Designing an antibody Fv against a coiled coil domain-containing protein

Target, a coiled coil domain-containing protein from Gammaproteobacteria: MSKSRDQMVAAIKAQLDETNEMLDDLEKKASKASSDAQAKYEEQIAKLQKQSEEVQTKLTEMAKAGEESWRELLAEAEKMRDAFIHSINYFRSQL

Starting binder, with heavy (HC) and light (LC) chains each numbered sequentially: VH: EVQLQQPGPVLVKPGPSVKISCKASGFFLKNFHMHWVKQSHGKSLEWIGLVHMGDGKTYYNQQFKGKATLTVDTSSSTAYMDLNSLTSEDSAVYYCTRTKPSKSYMDVWGTGTTVTVSS VL: QIVLTQSPALMAASPGEKVTITCSVSSSIFSSYLHWYQQKSETSPKPWIYGASKLASGVPVRFSGSGSGTSYSLTISSMEAEDAATYYCQQSFDTPYTFGGGTKLEIK

This is the structural model for those sequences.
Amino acid sequence: MSKSRDQMVAAIKAQLDETNEMLDDLEKKASKASSDAQAKYEEQIAKLQKQSEEVQTKLTEMAKAGEESWRELLAEAEKMRDAFIHSINYFRSQL
Amino acid sequence: EVQLQQPGPVLVKPGPSVKISCKASGFFLKNFHMHWVKQSHGKSLEWIGLVHMGDGKTYYNQQFKGKATLTVDTSSSTAYMDLNSLTSEDSAVYYCTRTKPSKSYMDVWGTGTTVTVSS
Amino acid sequence: QIVLTQSPALMAASPGEKVTITCSVSSSIFSSYLHWYQQKSETSPKPWIYGASKLASGVPVRFSGSGSGTSYSLTISSMEAEDAATYYCQQSFDTPYTFGGGTKLEIK
């Protein structure tokens, strides 16, 4: 196993963990919203949780990938992580 | 607040099926996966499978495929597990337990349902 | 499938003793997918440690978790009577999800 692969996976995982803590905080804030807003926030939270799951799935694929294939997955994982972070910041701005 | 309520002990005969409920309250149900776990007396825990509470999509442990059927009724906020073709080896405590898609650990467990299959 | 082997299966400790329970994983996984549950007699399991090292809500700070790859542990810095329970490790890295066989910890 390449040390570079493991280092890249660990770096993305750390950012994912930090972003998931922000998502937990946003879920808590959303649960205090008015009943009128709750359905909208539930749908947005479901999308954010799905994005997080997709990043986690990609990281698992990278961890299982051979030396030649993990680099192809890295760019995709970074793009998915960036999209997730962007979505979190957008949702936060709406609370 | 967050609760997963299961029925109490059931005693059933070999052969037919049993359906166990798991009623959820206190959270955004559609955002979670519901897992089912078997604990045989004095033994380890076995993962049966999961259902996504929002769309009903299921994933099974191969060992339980054909034995267990997982469903959800969103109108009643209830997940179900149907165990068919009961034998004494199905006697166990069955738990429902949830995971967030964003985290993979089982953070809330149901009260457990003891199933006893007797002759 | 990924097999989790816990050691020891049964142990006892006196109040104040340091306790270490181990979980060996048959193939390397990310530590964020290794979790511990506490189960007391006739009750449901409770989340205890998640992501190898993070304490679940309400877990006393005398508990800690560590490990990576194939080797993980749960440590109690100073045993208390209320810590007597069965502890299970669990992996969520690959399906089927699997549990260790459990470690029953008794108070002396």

All structures and binding effects described here are computed predictions, not measurements.

1. Do HC S102→T and HC K103→P weaken or strengthen binding? Result: They weaken predicted binding. In the starting design, HC S102 makes backbone hydrogen bonds to target N20 and Q56, and HC K103 forms a salt bridge with target D24. The mutant cannot be placed reliably, but proline removes the charge and restricts the loop, either of which could hurt.

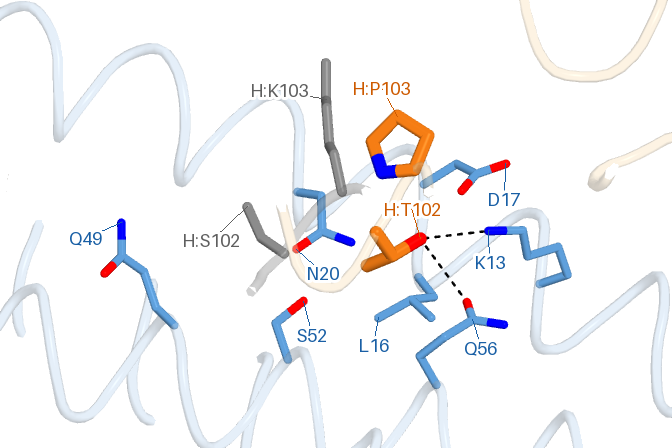
HC S102→T and HC K103→P near target N20 and Q56, with old side chains gray, new ones orange and target residues blue. These views use one predicted model apiece and draw its polar contacts as dashes; the text counts only contacts that most of the models share.

2. Do HC K100→N and LC S32→Y make this a weaker binder? Result: Yes, it is predicted to be weaker. HC K100 pairs with target D24 and E27, while LC S32 rests against target K13. The new contacts are uncertain, though neutral asparagine cannot keep those salt bridges.

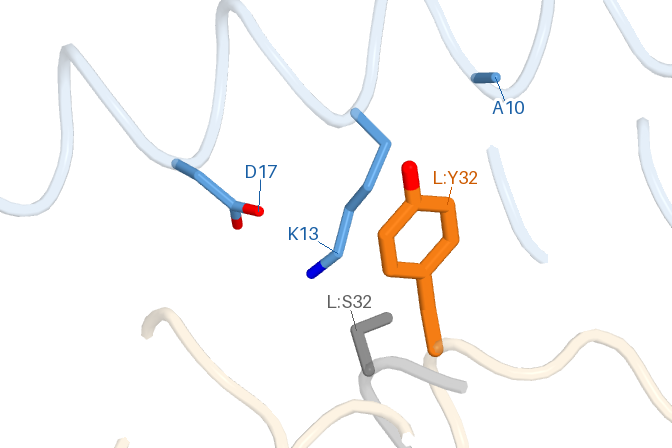
LC S32→Y beside target A10, K13 and D17.

3. What do HC F28→R and LC S32→I do to the interaction? Result: They loosen the modelled interaction. The ring lying against target E42 and the small hydroxyl side chain beside target K13 are both replaced. With no dependable structure for the mutant, the cause remains open.

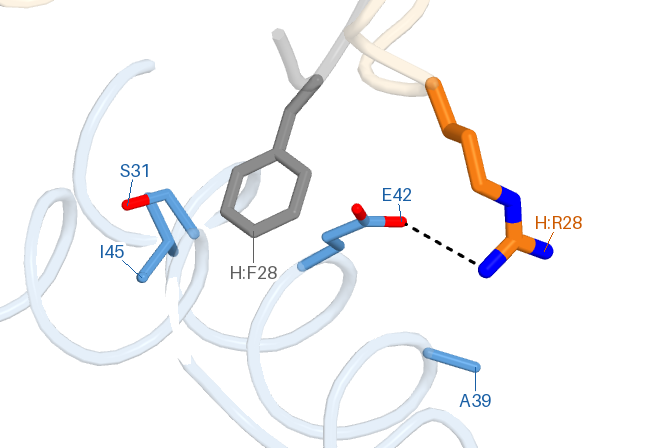
HC F28→R near target S31, E42 and I45.

4. Is it correct that the mutant with HC N31→S and LC F30→R outperforms the running best? Result: Incorrect; it is predicted to underperform. HC N31 touches target A46, and LC F30 covers target V9 and A63. The mutant's position is unresolved, but that nonpolar patch probably suits a charged arginine poorly.

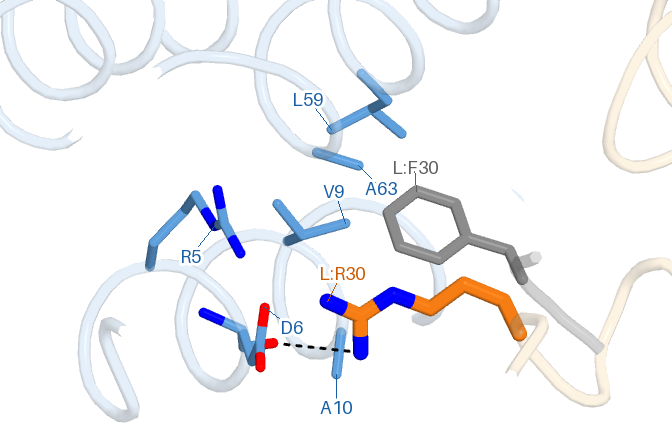
LC F30→R near target V9, A10 and A63.

5. Would HC F28→I and HC S102→A strengthen the binder's grip? Result: No, predicted binding stays roughly where it was. HC I28 still meets target E42. HC A102 touches target S52 but lacks serine's backbone hydrogen bonds. Elsewhere, HC P101 loses its backbone bond to target Q56 and LC F93 gains one to target K64. These changes may offset each other, and the starting design remains the running best.

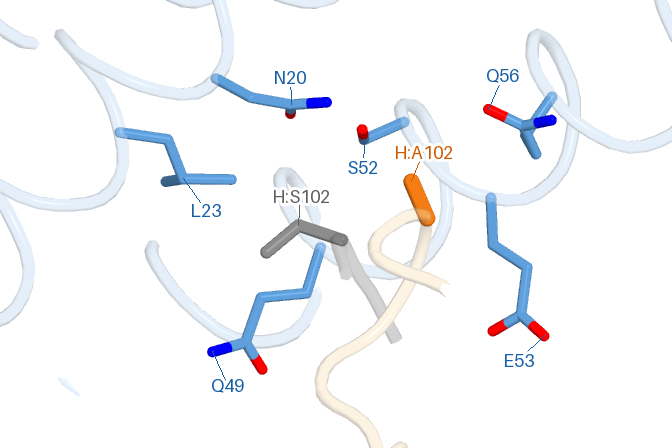
HC S102→A among target N20, S52 and Q56.

6. With budget only for mutants that improve binding, does HC F28→V with LC D94→S qualify? Result: It doesn't; predicted binding goes down. No trustworthy arrangement emerges. Serine cannot keep the salt bridge from LC D94 to target K64, and valine offers target E42 less surface, so either could contribute.

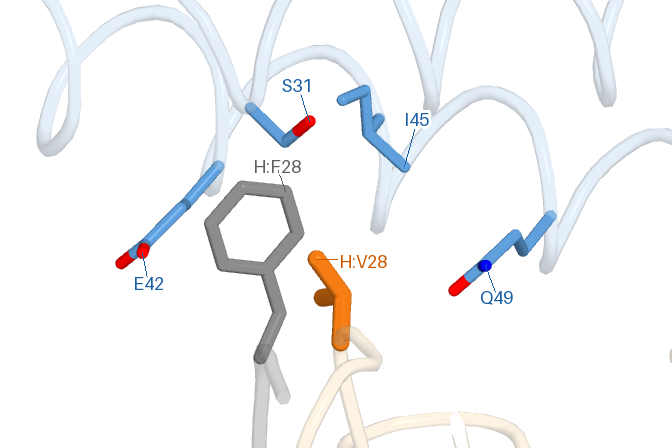
HC F28→V near target S31, E42 and I45.

7. Do HC H52→D and HC S102→T weaken or strengthen binding? Result: They weaken computed binding. HC H52 has no consistent target partner, HC S102 bonds to target N20 and Q56, and the mutant's contacts are unclear. Both mutants carrying HC T102 fare worse, hinting that its branched side chain fits poorly, though neither isolates it.

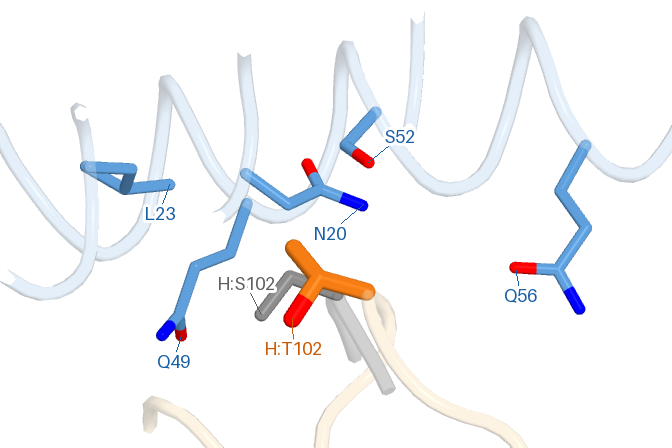
HC S102→T among target N20, L23 and Q56.

8. Do HC S102→Y and HC S104→W make this a weaker binder? Result: No, a stronger one is predicted. HC Y102 lies against target N20, L23, D24, E27, Q49 and S52, and hydrogen bonds to both acids. HC W104 reaches target Q56, where serine had no steady contact. HC N31 also gains a hydrogen bond to target Q49, and the backbone bonds of HC P101 and LC F93 change as in mutant 5. The larger rings probably fill space the serines left open. This becomes the running best.

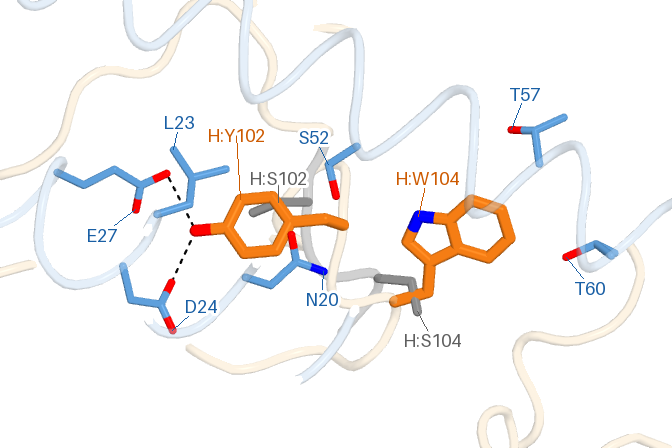
HC S102→Y and HC S104→W with target N20, L23, D24, E27 and T60.

9. What do HC H33→F and LC Y33→F do to the interaction? Result: They are expected to loosen it. HC H33 grazes target E53, and LC Y33 hydrogen bonds to target T60. The mutant has no reliable placement, but losing polar groups beside polar partners is a plausible cost.

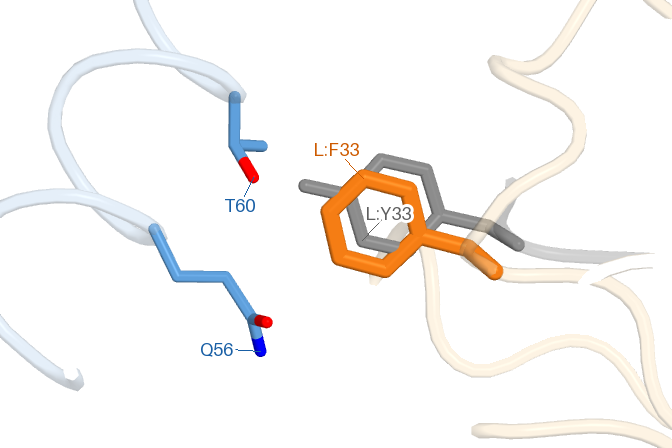
LC Y33→F beside target Q56 and T60.

10. Is it correct that the mutant with HC F28→Y and HC N31→D outperforms the running best? Result: Incorrect; its predicted binding is far worse. HC F28 contacts target E42, while HC N31 hydrogen bonds to target Q49 and the backbone of target A46. The new geometry is uncertain, although aspartate's lack of a side-chain hydrogen bond donor may matter.

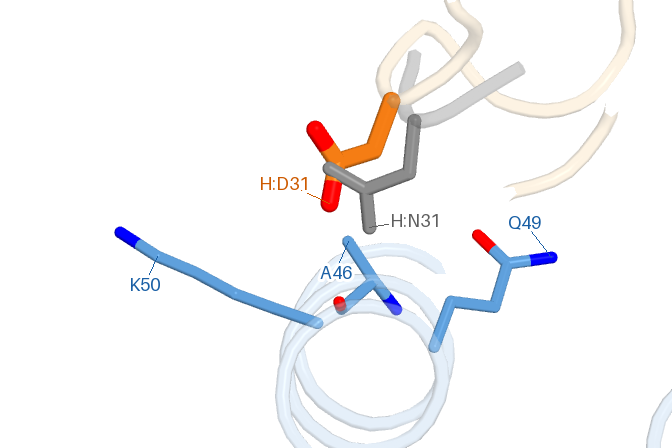
HC N31→D near target A46, Q49 and K50.

11. Would HC K103→R and LC F30→L strengthen the binder's grip? Result: Yes, predicted binding strengthens greatly. LC L30 sits against target V9 and A63, where phenylalanine met V9 and A10. HC R103 keeps the salt bridge to target D24 but drops lysine's link to target E21. HC Y102 gains a backbone bond to target Q56, LC Y33 trades its hydrogen bond with target T60 for packing, and LC K54 loses a salt bridge to target D17. Leucine may fit its patch better, but these mixed changes do not explain so large a gain. Both replacements carry forward.

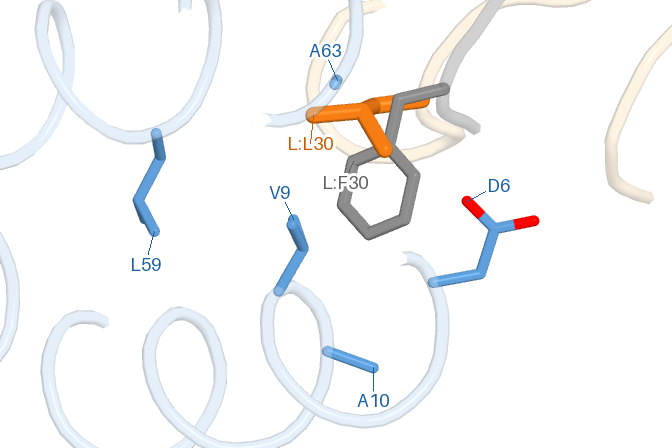
LC F30→L among target V9, A10 and A63.

12. If only improved binders are kept, does HC G54→D with LC D94→E qualify? Result: It qualifies; computed binding goes up. LC E94 retains the salt bridge to target K64, and HC position 54 has no steady contact before or after. Elsewhere, HC F28 gains target S31 and Q38, HC L29 gains target E27, and HC N31 loses its bond to target A46. The benefit may come indirectly from a shift in seating. Both replacements join the running best.

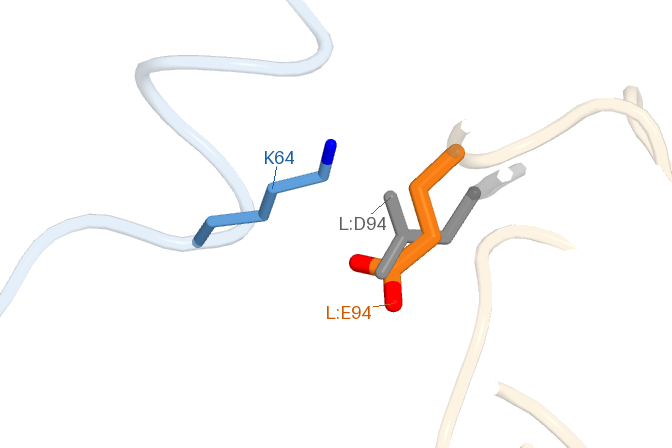
LC D94→E beside target K64.

13. Do HC P101→H and HC Y102→N weaken or strengthen binding? Result: They sharply weaken predicted binding. HC P101 rests on target Q49 and E53, next to the broad network of HC Y102. The mutant cannot be positioned with confidence, but asparagine is probably too short to span that network, and losing proline may loosen the loop.

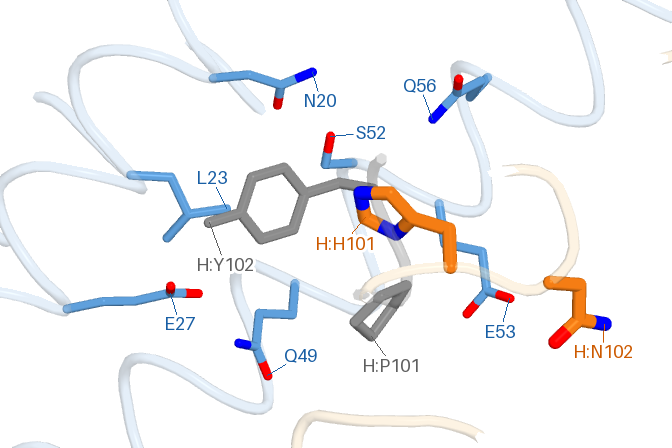
HC P101→H and HC Y102→N, overlaid on the earlier design's pose, near target N20, E27, Q49 and E53.

14. Do HC N31→K and HC M106→F make this a weaker binder? Result: Yes, much weaker in the prediction. HC N31 only brushes target A46, Q49 and K50, whereas lysine presses against A46 and Q49. HC position 106 has no steady target contact either way. The contacts do not explain the loss; repulsion from target K50 or disturbed packing within the antibody are possibilities.

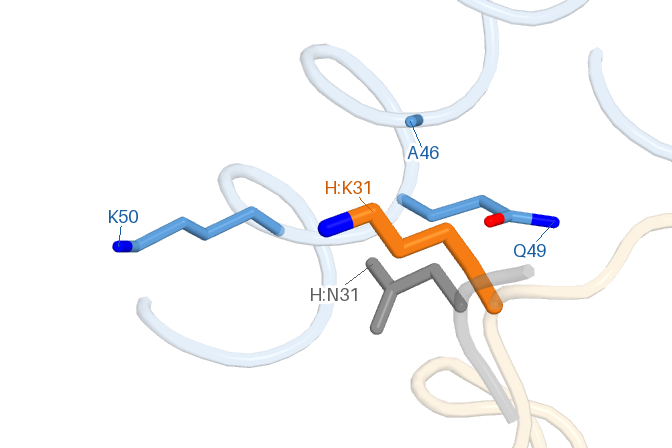
HC N31→K near target A46, Q49 and K50.

15. What do HC W104→S and LC L30→F do to the interaction? Result: They loosen the modelled interaction considerably. HC S104 gives up tryptophan's contact with target Q56, while LC F30 keeps target V9 and A63 and adds K13. HC F28 also loses target A30, S31 and Q38. The drop suggests that at least one of the reverted residues matters.

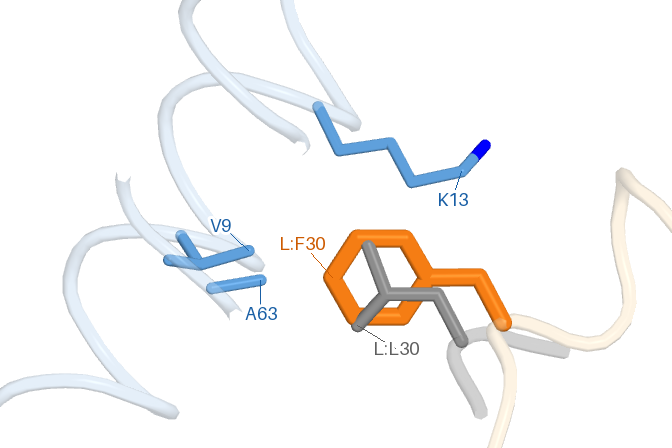
LC L30→F among target V9, K13 and A63.

16. Is it correct that the mutant with HC F28→D and LC S32→T outperforms the running best? Result: Incorrect; it is predicted to fall far short. The ring covering target A30, S31, Q38 and E42 becomes an acid close to E42, which probably repels it. Neighboring HC L29 loses contacts too. LC T32 only skims target K13 and Q56, without serine's hydrogen bond to K13.

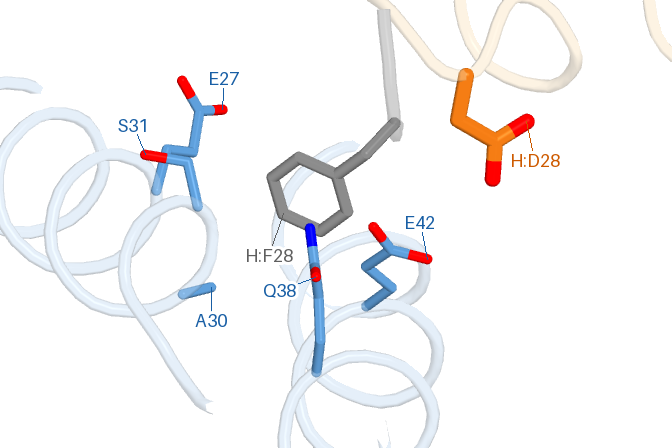
HC F28→D near target A30, S31, Q38 and E42.

17. Would LC F93→V and LC E94→S strengthen the binder's grip? Result: No, the predicted grip is far weaker. LC F93 lies across target T60, A63 and K64, but valine scarcely reaches T60. LC S94 loses the salt bridge to target K64. Removing packing and charge together probably releases this end of the interface.

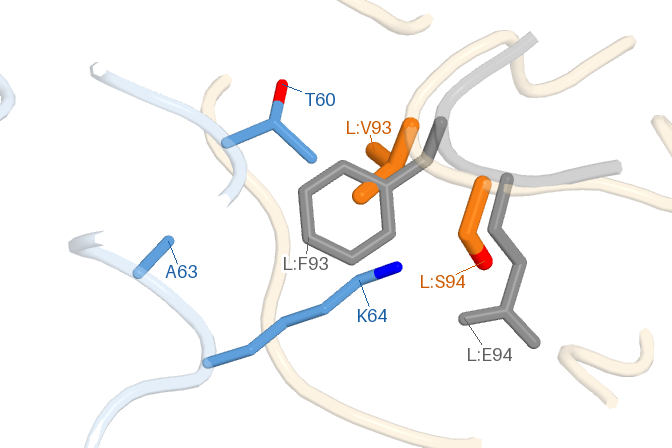
LC F93→V and LC E94→S beside target T60, A63 and K64.

The best design overall is mutant 12, predicted to bind far better than the start. It carries HC G54→D, HC S102→Y, HC K103→R, HC S104→W, LC F30→L and LC D94→E.

Final sequence: VH: EVQLQQPGPVLVKPGPSVKISCKASGFFLKNFHMHWVKQSHGKSLEWIGLVHMDDGKTYYNQQFKGKATLTVDTSSSTAYMDLNSLTSEDSAVYYCTRTKPYRWYMDVWGTGTTVTVSS VL: QIVLTQSPALMAASPGEKVTITCSVSSSILSSYLHWYQQKSETSPKPWIYGASKLASGVPVRFSGSGSGTSYSLTISSMEAEDAATYYCQQSFETPYTFGGGTKLEIK

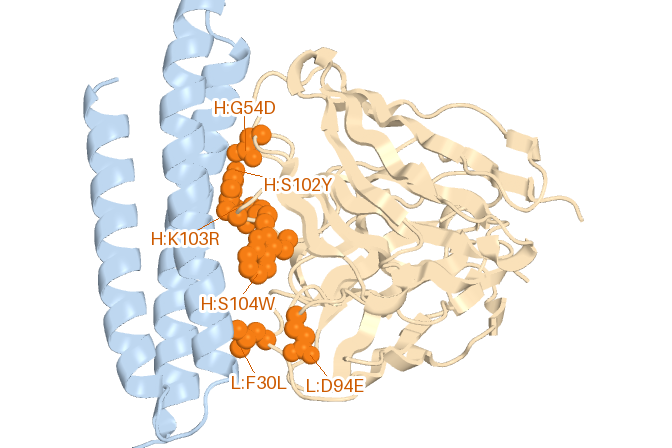
The final complex, with the target pale blue, the binder pale orange and side chains that differ from the start as orange spheres.

Against this helical target, the predictions favor a third heavy-chain loop that combines positive charge with aromatic bulk. HC K100 and HC R103 meet the target's acidic E21, D24 and E27. HC Y102 spans the helices and supplies hydrogen bonds, flanked by HC P101 on target Q49 and E53 and HC W104 on target Q56.

Around that core, they favor nonpolar side chains: HC F28 and HC L29 near target E42, LC L30 on target V9 and A63, and LC F93 across target T60, A63 and K64. An acid at LC position 94 pairs with target K64, while HC H33, LC S32 and LC Y33 hydrogen bond to target E53, K13 and Q56, respectively.

The predictions argue against shrinking the central aromatics or LC F93, removing salt bridges or hydrogen-bonding groups, and placing threonine at HC position 102. They also disfavor charge at HC positions 28 and 31 and LC position 30. Because the replacements come in pairs, each single-position preference remains an inference.